# Tuning an antibody Fv against a Leptonema illini protein

The target is an Activator of Hsp90 ATPase 1 family protein from Leptonema illini. The antibody's site on it spans strands, loops and helices, mixing aromatic side chains with charged ones.

Target sequence: MLIDRTLQKTTVIHATAEAIWDALINPAKIKEYLYGTDTECDWKKGSPLVFRGQYEGHTYEDRGTILDIETGRSLSYSYWSSMSPLPDLPENYATVSFQLLPANGAVTLQLTQRGFTSEEGFSHSDTGWDQVLQKLKEIAER

Starting Fv: VH: EVQLQQSGTVLARPGASVKMSCEASGYLYSMLIFHWVKQRPGQGLEWIGAIILTRGKISYIQKFKGKAKLTAVTSTTSVYMELSSLTNEDSAVYYCTLRIFRLFPDYWGQGTLVTVSA VL: EIVLTQSPVTLSVTPGDSVSLSCRASRDVDIFVHWFQQTSHESPRLLIKYAYNLDSGIPSRFSGSGSGTDFTLSINSVETEDFGMYFCQQIYDKPTTFGGGTKLEIK

Structure prediction before any mutation:
Amino acid sequence: MLIDRTLQKTTVIHATAEAIWDALINPAKIKEYLYGTDTECDWKKGSPLVFRGQYEGHTYEDRGTILDIETGRSLSYSYWSSMSPLPDLPENYATVSFQLLPANGAVTLQLTQRGFTSEEGFSHSDTGWDQVLQKLKEIAER
Amino acid sequence: EVQLQQSGTVLARPGASVKMSCEASGYLYSMLIFHWVKQRPGQGLEWIGAIILTRGKISYIQKFKGKAKLTAVTSTTSVYMELSSLTNEDSAVYYCTLRIFRLFPDYWGQGTLVTVSA
Amino acid sequence: EIVLTQSPVTLSVTPGDSVSLSCRASRDVDIFVHWFQQTSHESPRLLIKYAYNLDSGIPSRFSGSGSGTDFTLSINSVETEDFGMYFCQQIYDKPTTFGGGTKLEIK
């Protein structure tokens, strides 16, 4: 059952849009800010998106699909985690979106996520994105 | 904030069994993996086993197979560990810990002291 | 199961010294190692996760490095509250074993 919660984060990053885009899609950089997660994706609209890794001795495989992509500008994908309490069914997929907005010698990275089914799931993502976005900023600003 | 409350100190005789509990409260995400860790006085940390609350999937380190038995009650978000055939080697503090996928807080209970003496 | 070997077993230092603690895994565990501090008979405290990621609220004098089989926890300018036990744990494969620990003590 969907709840009416949309997660929004805004991060100002002092780097080029190109550097931020690389951090968003480059599997080596994703591995760095997503705690060892391996990523497989062709980064084209309709491409499958797969995240794989180990967590507490358990393998996991998260799945999604690229919904829209404009290189260097925006990325949107559907997402389901194998560690979620919900089964792998279309109604249990979240939508995650990024937009890069250049301004004043920096780039504002906007994140939105919707498709939450509980307040607990929202709070989990809210906390997790704060930490991920801070690491992504650090990587991009190198 | 998540809190783990463990059951109280146990005094036991050799050969007896003890069952201890760990109850999680607060803001919980439903894929929960509870771990049990042993620490003898002045000794290091020893991983015993884990249980995935919602799936009931259980794993043990070989040393504790047949010694420890993990169970869980999903409705109260509680896990239990039973230790059997107690010896002096089982005298220790036993911690439960909880780790949640994609959250970094590492939640530890306060520990349960088990003392085995004749 | 994966064995973690910590060295040294005991490290005696004066406050202000900088130290490095070693954790070696019996097999490749990628970056899947955590470091814990235990400075009293209380529950251990997470310091470093995934080899090099400082946990929230941990002072910047702590740092971690390594991948594969060799991991290092470094403390730059040890403070008096840092004395105690340090444990590494691998979380790559079950059972998620701990190292034997390193005792950091005042000289």
């Amino acid at each position: 059952m969907l709840i009416d919660r949309t997660l929004q984060k805004t991060t100002v990053i002092h780097a080029t849009a190109e550097a931020i885009w690389d951090a968003l899609i480059n599997p080596a950089k994703i591995k760095e800010y997503l705690y060892g997660t391996d990523t497989e994706c062709d980064w084209k609209k309709g491409s499958p998106l797969v995240f794989r890794g180990q967590y507490e001795g358990h393998t996991y495989e998260d799945r999604g699909t690229i919904l829209d992509i404009e290189t260097g500008r925006s990325l949107s994908y559907s997402y389901w985690s194998s560690m979620s309490p919900l089964p792998d069914l279309p109604e249990n997929y979240a939508t995650v979106s990024f937009q890069l907005l250049p301004a004043n010698g920096a780039v504002t990275l906007q994140l939105t996520q919707r498709g939450f089914t509980s307040e607990e799931g929202f709070s989990h993502s809210d906390t997790g994105w704060d930490q991920v976005l801070q690491k992504l900023k650090e990587i991009a600003e190198r | 904030e998540v809190q783990l409350q463990q059951s109280g100190t146990v005094l036991a005789r050799p050969g007896a069994s003890v069952k201890m509990s760990c109850e999680a409260s607060g803001y919980l995400y439903s894929m929960l993996i509870f771990h049990w860790v042993k620490q003898r006085p002045g000794q290091g940390l020893e991983w015993i086993g884990a249980i995935i609350l919602t799936r009931g999937k259980i794993s043990y380190i070989q040393k504790f197979k047949g010694k420890a038995k993990l169970t869980a009650v999903t409705s109260t978000t509680s896990v239990y560990m039973e230790l059997s055939s107690l010896t002096n080697e089982d005298s220790a503090v036993y911690y439960c810990t909880l780790r949640i996928f994609r959250l970094f807080p590492d939640y530890w209970g306060q520990g349960t002291l088990v003392t085995v003496s004749a | 199961e994966i064995v973690l070997t910590q060295s040294p077993v005991t490290l005696s230092v004066t406050p202000g010294d900088s130290v490095s603690l070693s954790c070696r895994a019996s097999r490749d565990v990628d970056i899947f190692v955590h470091w814990f501090q235990q400075t009293s008979h209380e529950s251990p405290r997470l310091l470093i996760k995934y080899a090099y990621n400082l946990d929230s609220g941990i002072p910047s004098r702590f740092s971690g490095s390594g991948s594969g089989t060799d991991f290092t926890l470094s403390i730059n300018s040890v403070e008096t509250e840092d004395f105690g036990m340090y444990f590494c744990q691998q979380i790559y494969d079950k059972p998620t074993t701990f190292g034997g620990g390193t005792k950091l003590e005042i000289k």

Residues are numbered sequentially along each chain, not by an antibody scheme. Every structure and outcome here is computed, so treat each as a plausible estimate rather than a measurement.

At the start, heavy-chain H35 and R99 bond with target E56, while heavy-chain F101 lies against target Y55, Y60 and M83. CDR-H1 reaches the helix around target E120, and the light chain covers target Y35 and Q54.

## Light-chain D93E + K94R

Predicted binding is stronger with D93E + K94R, and this CDR-L3 variant becomes the running best. Light-chain K94 rests against target G57 and H58, whereas arginine hydrogen-bonds to H58 and the E56 backbone. Light-chain position 93 only grazes the target either way. The new bonds may help, but neither substitution is tested alone.

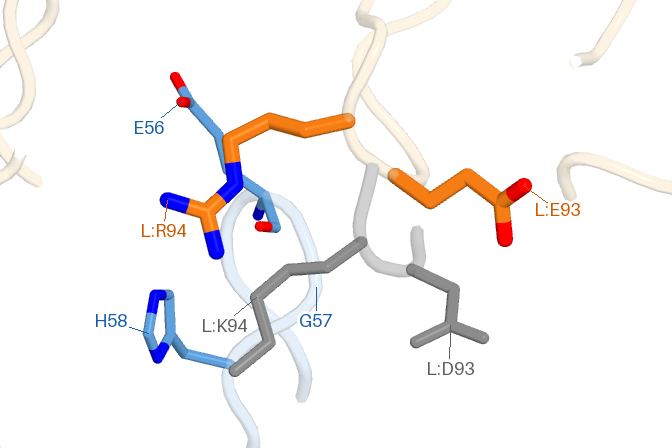
Light-chain D93E + K94R beside target E56, G57 and H58, with old side chains gray, new ones orange and target residues blue. Throughout, dashed lines are the polar contacts of just the one model drawn; the text counts only contacts that most of the models share.

## Heavy-chain R102V + light-chain Y50E

R102V + Y50E is computed to be very unfavorable. In the running best, heavy-chain R102 hydrogen-bonds to target Y60, and both it and light-chain Y50 lean on target Y35. Valine cannot make that bond and glutamate has no ring, but the variant cannot be placed reliably, so its contacts are unknown.

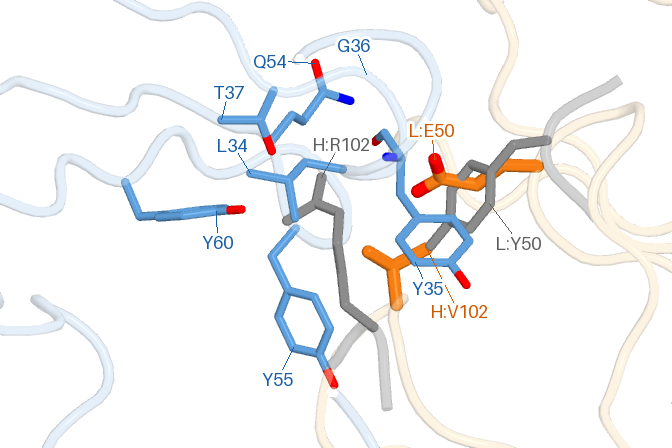
Heavy-chain R102V + light-chain Y50E near target Y35, Y55 and Y60.

## Heavy-chain F101M + light-chain N53V

With F101M + N53V, predicted binding is much weaker. The CDR-H3 methionine still meets target Y60 and M83 but loses the packing and backbone hydrogen bond with Y55. The CDR-L2 valine stays against target Y35 but cannot hydrogen-bond to K135. Either loss could matter.

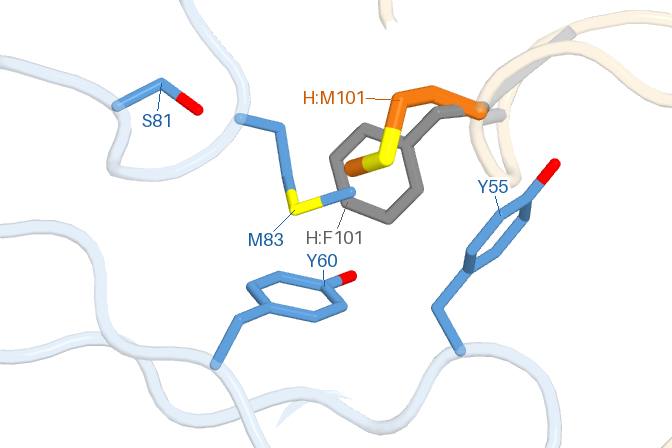
Heavy-chain F101M among target Y55, Y60, S81 and M83.

## Heavy-chain F104Q + light-chain Y92S

F104Q + Y92S leaves predicted binding essentially unchanged and is not kept. Heavy-chain position 104 lets go of target T127, and light-chain position 92 loses its backbone bonds to target Q54 and G57. New hydrogen bonds from CDR-H1 to target H124 and T127 may compensate.

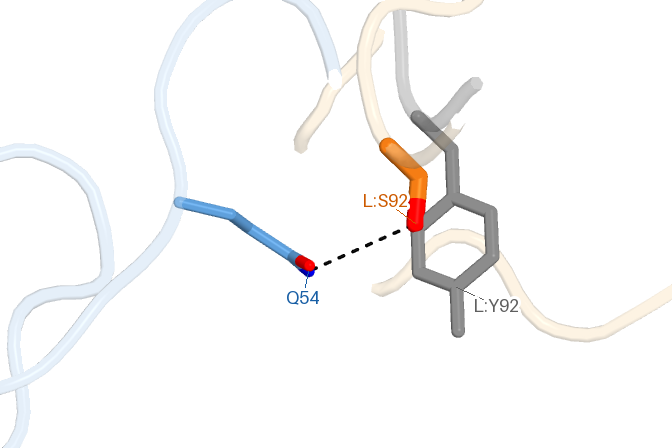
Light-chain Y92S beside target Q54.

## Heavy-chain L28M + I100F

L28M + I100F weakens predicted binding. Heavy-chain position 28 loses a glancing contact with target E120, while F100 gains a backbone hydrogen bond to target Y55. Heavy-chain Y27 replaces L103 against target H124. These mixed changes do not clearly explain the result.

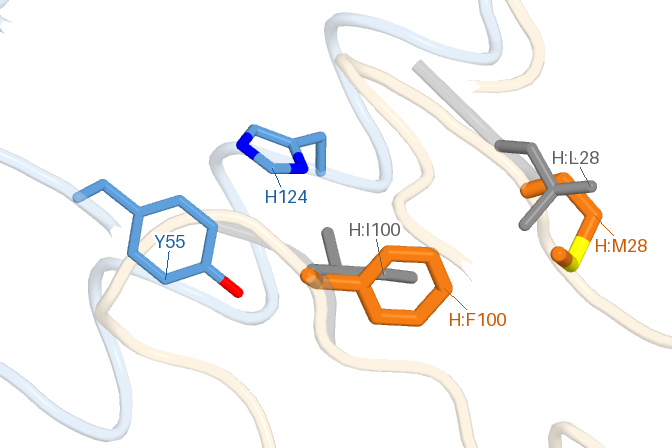
Heavy-chain L28M + I100F with target Y55 and H124.

## Heavy-chain I100W + light-chain I31H

Predicted binding is far weaker for I100W + I31H. Beforehand, heavy-chain I100 only brushes target Y55 and H124, and light-chain I31 sits against target Y35. The two rings may fit poorly, but no trustworthy model of this complex emerges to check that.

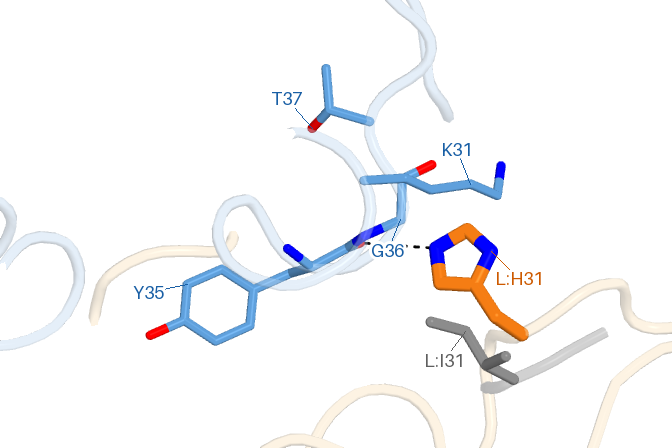
Light-chain I31H near target K31, Y35, G36 and T37.

## Heavy-chain L28T + R102G + light-chain T96S

L28T + R102G + T96S is computed to be unfavorable. Glycine removes heavy-chain R102's packing against target Y35 and Y60, along with its hydrogen bond to Y60. The other two positions have little or no target contact before or after, so the missing arginine is the likeliest cause, though it is not isolated.

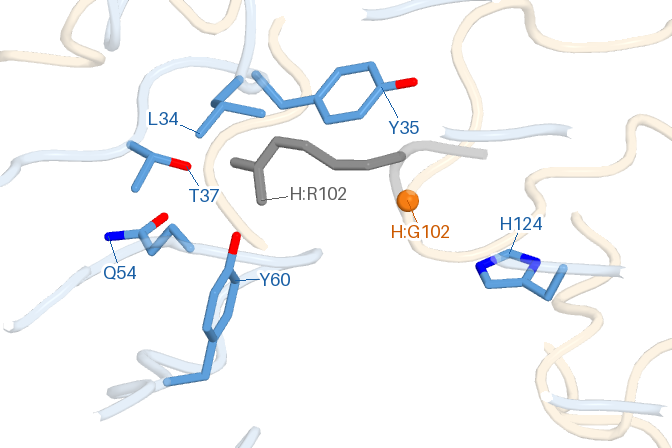
Heavy-chain R102G near target Y35, Y60 and H124.

## Light-chain I31D + Y50S

I31D + Y50S gives weaker predicted binding. Both original side chains lie against target Y35, and neither polar replacement holds a contact. Light-chain N53 also loses its bond to target K135. Uncovering the tyrosine's ring plausibly costs hydrophobic packing.

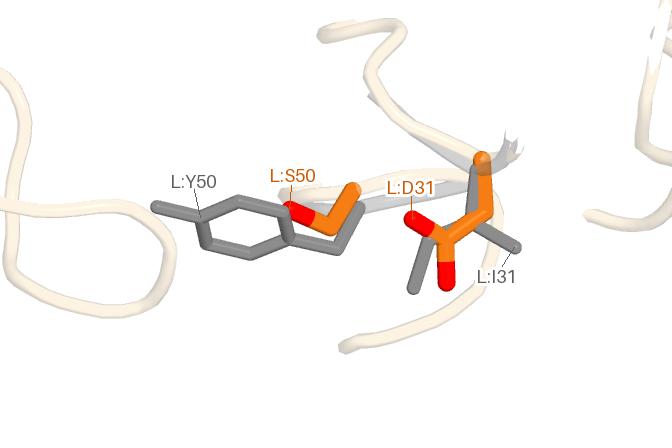
Light-chain I31D + Y50S, with the old binder overlaid on the new pose and no target residue close enough to draw.

## Heavy-chain L28E + Y29H + L103K

L28E + Y29H + L103K is computed to be highly unfavorable. Heavy-chain Y29 spans target P85, E120, G121 and H124, but histidine retains only E120. Heavy-chain L103 nestles against target H124 and G128 with a backbone bond to Q131, whereas lysine merely skims that helix. Heavy-chain position 28 remains peripheral. The helix face seems to prefer broad or nonpolar partners.

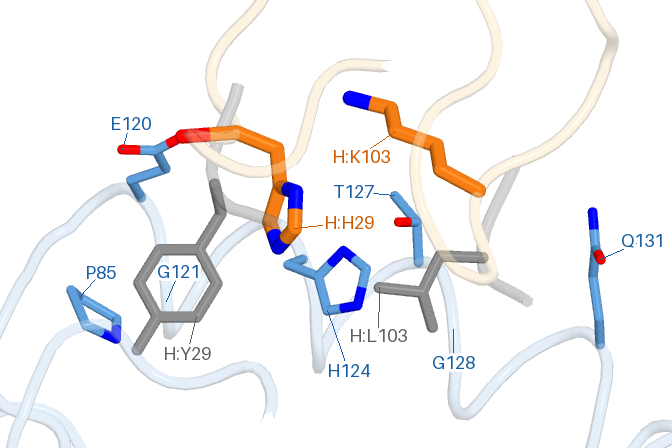
Heavy-chain Y29H + L103K along target P85, E120, H124, G128 and Q131.

## Heavy-chain F104V + light-chain Y92Q

Predicted binding is weaker with F104V + Y92Q. Heavy-chain position 104 moves from target T127 to Q131. Light-chain Q92 keeps the backbone bond to target G57 but loses Q54, and light-chain I31 slips from target Y35 to G36. Losing Q54 is an incomplete explanation, since F104Q + Y92S largely gives it up at no predicted cost.

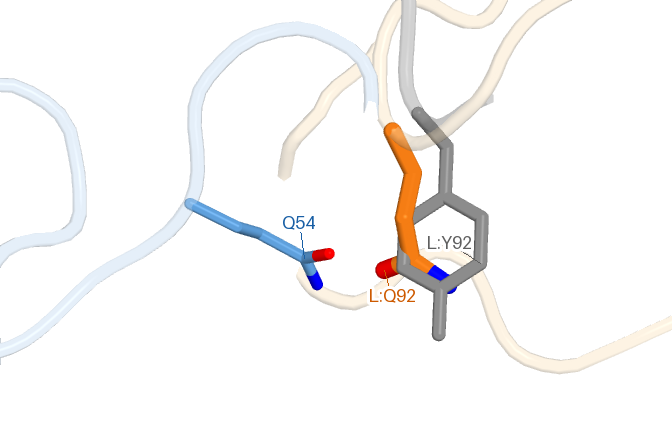
Light-chain Y92Q beside target Q54.

## Heavy-chain I100W + light-chain Y50F

I100W + Y50F is computed to be unfavorable. Light-chain F50 preserves the contact with target Y35. The tryptophan settles on target H124, while heavy-chain L103 shifts from there to target Y35. The I100F variant also takes L103 off H124, suggesting that a large ring at position 100 disturbs CDR-H3.

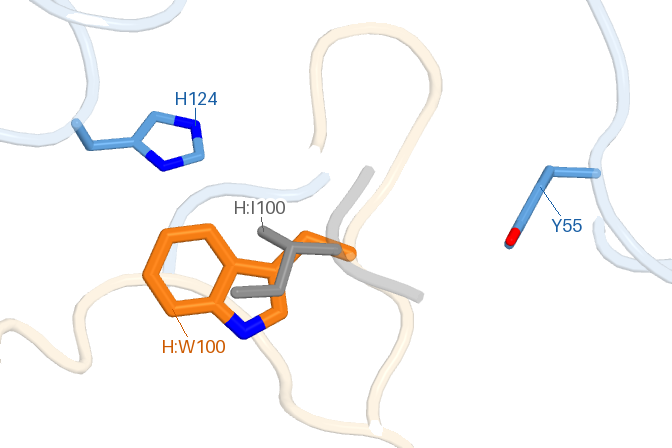
Heavy-chain I100W with target Y55 and H124.

## Heavy-chain K57E + light-chain R94K

K57E + R94K strengthens predicted binding and becomes the running best. The CDR-H2 glutamate just reaches target H58, where lysine had no stable contact. Restored light-chain K94 trades arginine's hydrogen bonds for packing on target G57 and H58, so those bonds appear dispensable. CDR-H1 also rearranges, with heavy-chain S30 bonding to target H124. No single contact clearly accounts for the gain.

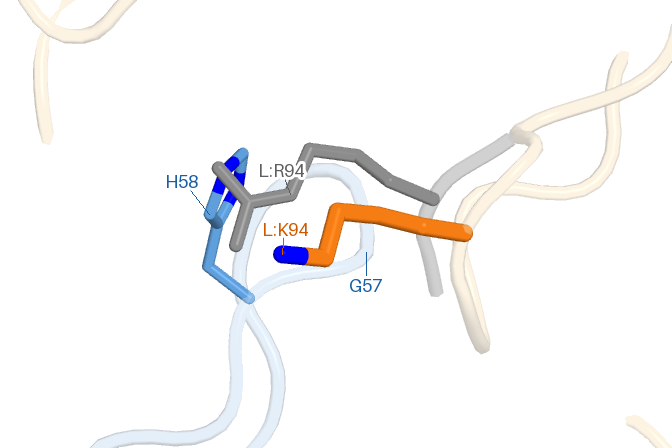
Light-chain R94K beside target G57 and H58, with the old binder overlaid on the new pose.

## Heavy-chain I58T + F104Y + light-chain T96S

With I58T + F104Y + T96S, predicted binding is weaker. In the running best, heavy-chain F104 touches target Y35 and makes a backbone bond to Q131. Tyrosine loses both, perhaps because its hydroxyl fits poorly. The other two positions have little or no contact, but the CDR-H1 rearrangement also reverses, leaving the cause uncertain.

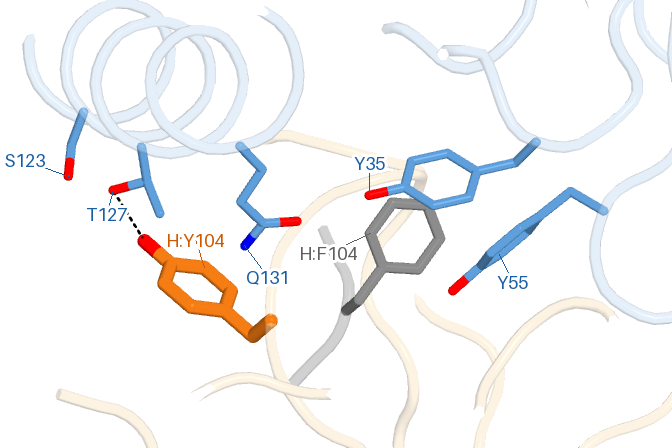
Heavy-chain F104Y near target Y35, T127 and Q131.

## Heavy-chain M31F + light-chain N53D + E93S

M31F + N53D + E93S is computed to be strongly favorable and becomes the running best. Heavy-chain M31 touches target M83, S84 and H124, whereas phenylalanine lies against Y55, H58 and M83 and bonds backbone to backbone with M83. Light-chain D53 gives up target Y35 but turns the hydrogen bond with K135 into a salt bridge. Light-chain position 93 still only grazes target G57. Aromatic packing and charge pairing are both plausible contributors, and their shares cannot be separated.

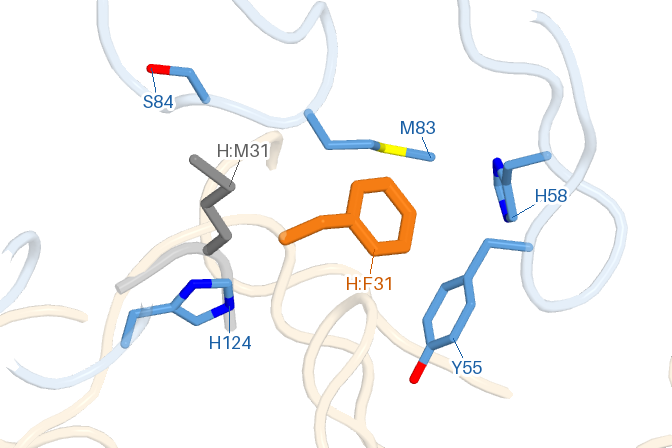
Heavy-chain M31F among target Y55, H58, M83, S84 and H124.

## Light-chain I31Y + D53Q + I91Y

Predicted binding is much weaker with I31Y + D53Q + I91Y. Neutral light-chain Q53 loses the salt bridge to target K135, and Y31 finds no lasting partner. Light-chain Y91 adds contacts with target Y55 and the E56 backbone, but heavy-chain F31 leaves Y55 and heavy-chain R102 loses its salt bridge to target D62. These losses probably outweigh the additions.

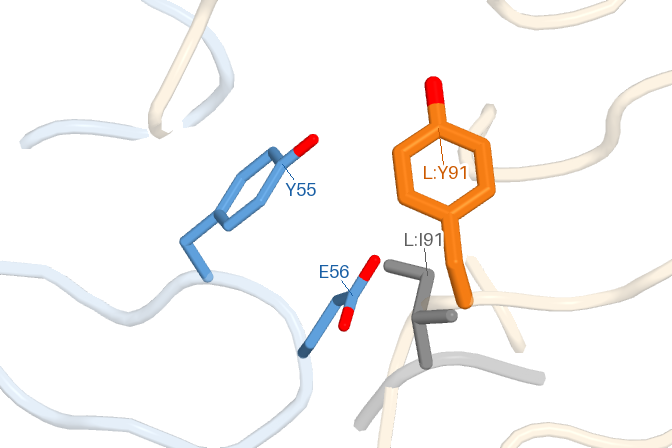
Light-chain I91Y beside target Y55 and E56.

## The final design

The overall best is the M31F + N53D + E93S variant. Relative to the start, it carries heavy-chain M31F + K57E and light-chain N53D + D93S. Its predicted binding is far stronger, and its interface is modelled with confidence.

Final Fv: VH: EVQLQQSGTVLARPGASVKMSCEASGYLYSFLIFHWVKQRPGQGLEWIGAIILTRGEISYIQKFKGKAKLTAVTSTTSVYMELSSLTNEDSAVYYCTLRIFRLFPDYWGQGTLVTVSA VL: EIVLTQSPVTLSVTPGDSVSLSCRASRDVDIFVHWFQQTSHESPRLLIKYAYDLDSGIPSRFSGSGSGTDFTLSINSVETEDFGMYFCQQIYSKPTTFGGGTKLEIK

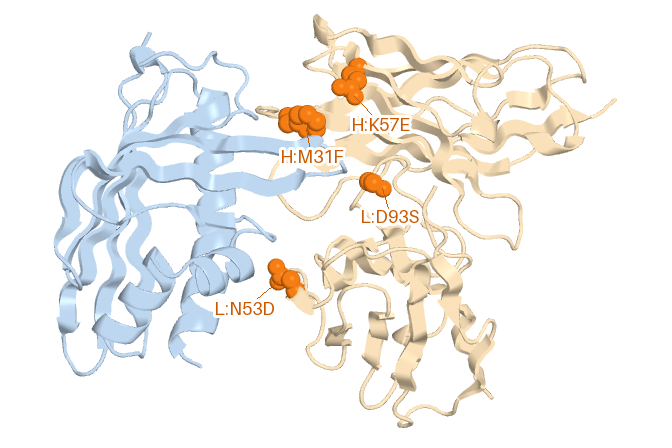
The whole final complex, with the target pale blue, the binder pale orange and side chains that differ from the start as orange spheres.

## What this target wants from a binder

The predictions favor aromatic rings at heavy-chain 31 and 101 around target Y55 and M83. They also favor heavy-chain Y29 and L103 against the helix bearing target H124, and a light-chain tyrosine at 50 over target Y35.

Around this packing, they favor complementary charges: light-chain D53 with target K135, and heavy-chain R102 with target D62. Heavy-chain H35 and R99 hold target E56 in both the starting and final models, although neither is varied. Light-chain 93 makes little contact and appears flexible in its choice of side chain.

The predictions disfavor large rings at heavy-chain 100, short side chains at heavy-chain 102, and polar replacements that uncover target Y35 or H124. Because every variant combines substitutions, these preferences for individual positions remain inferences.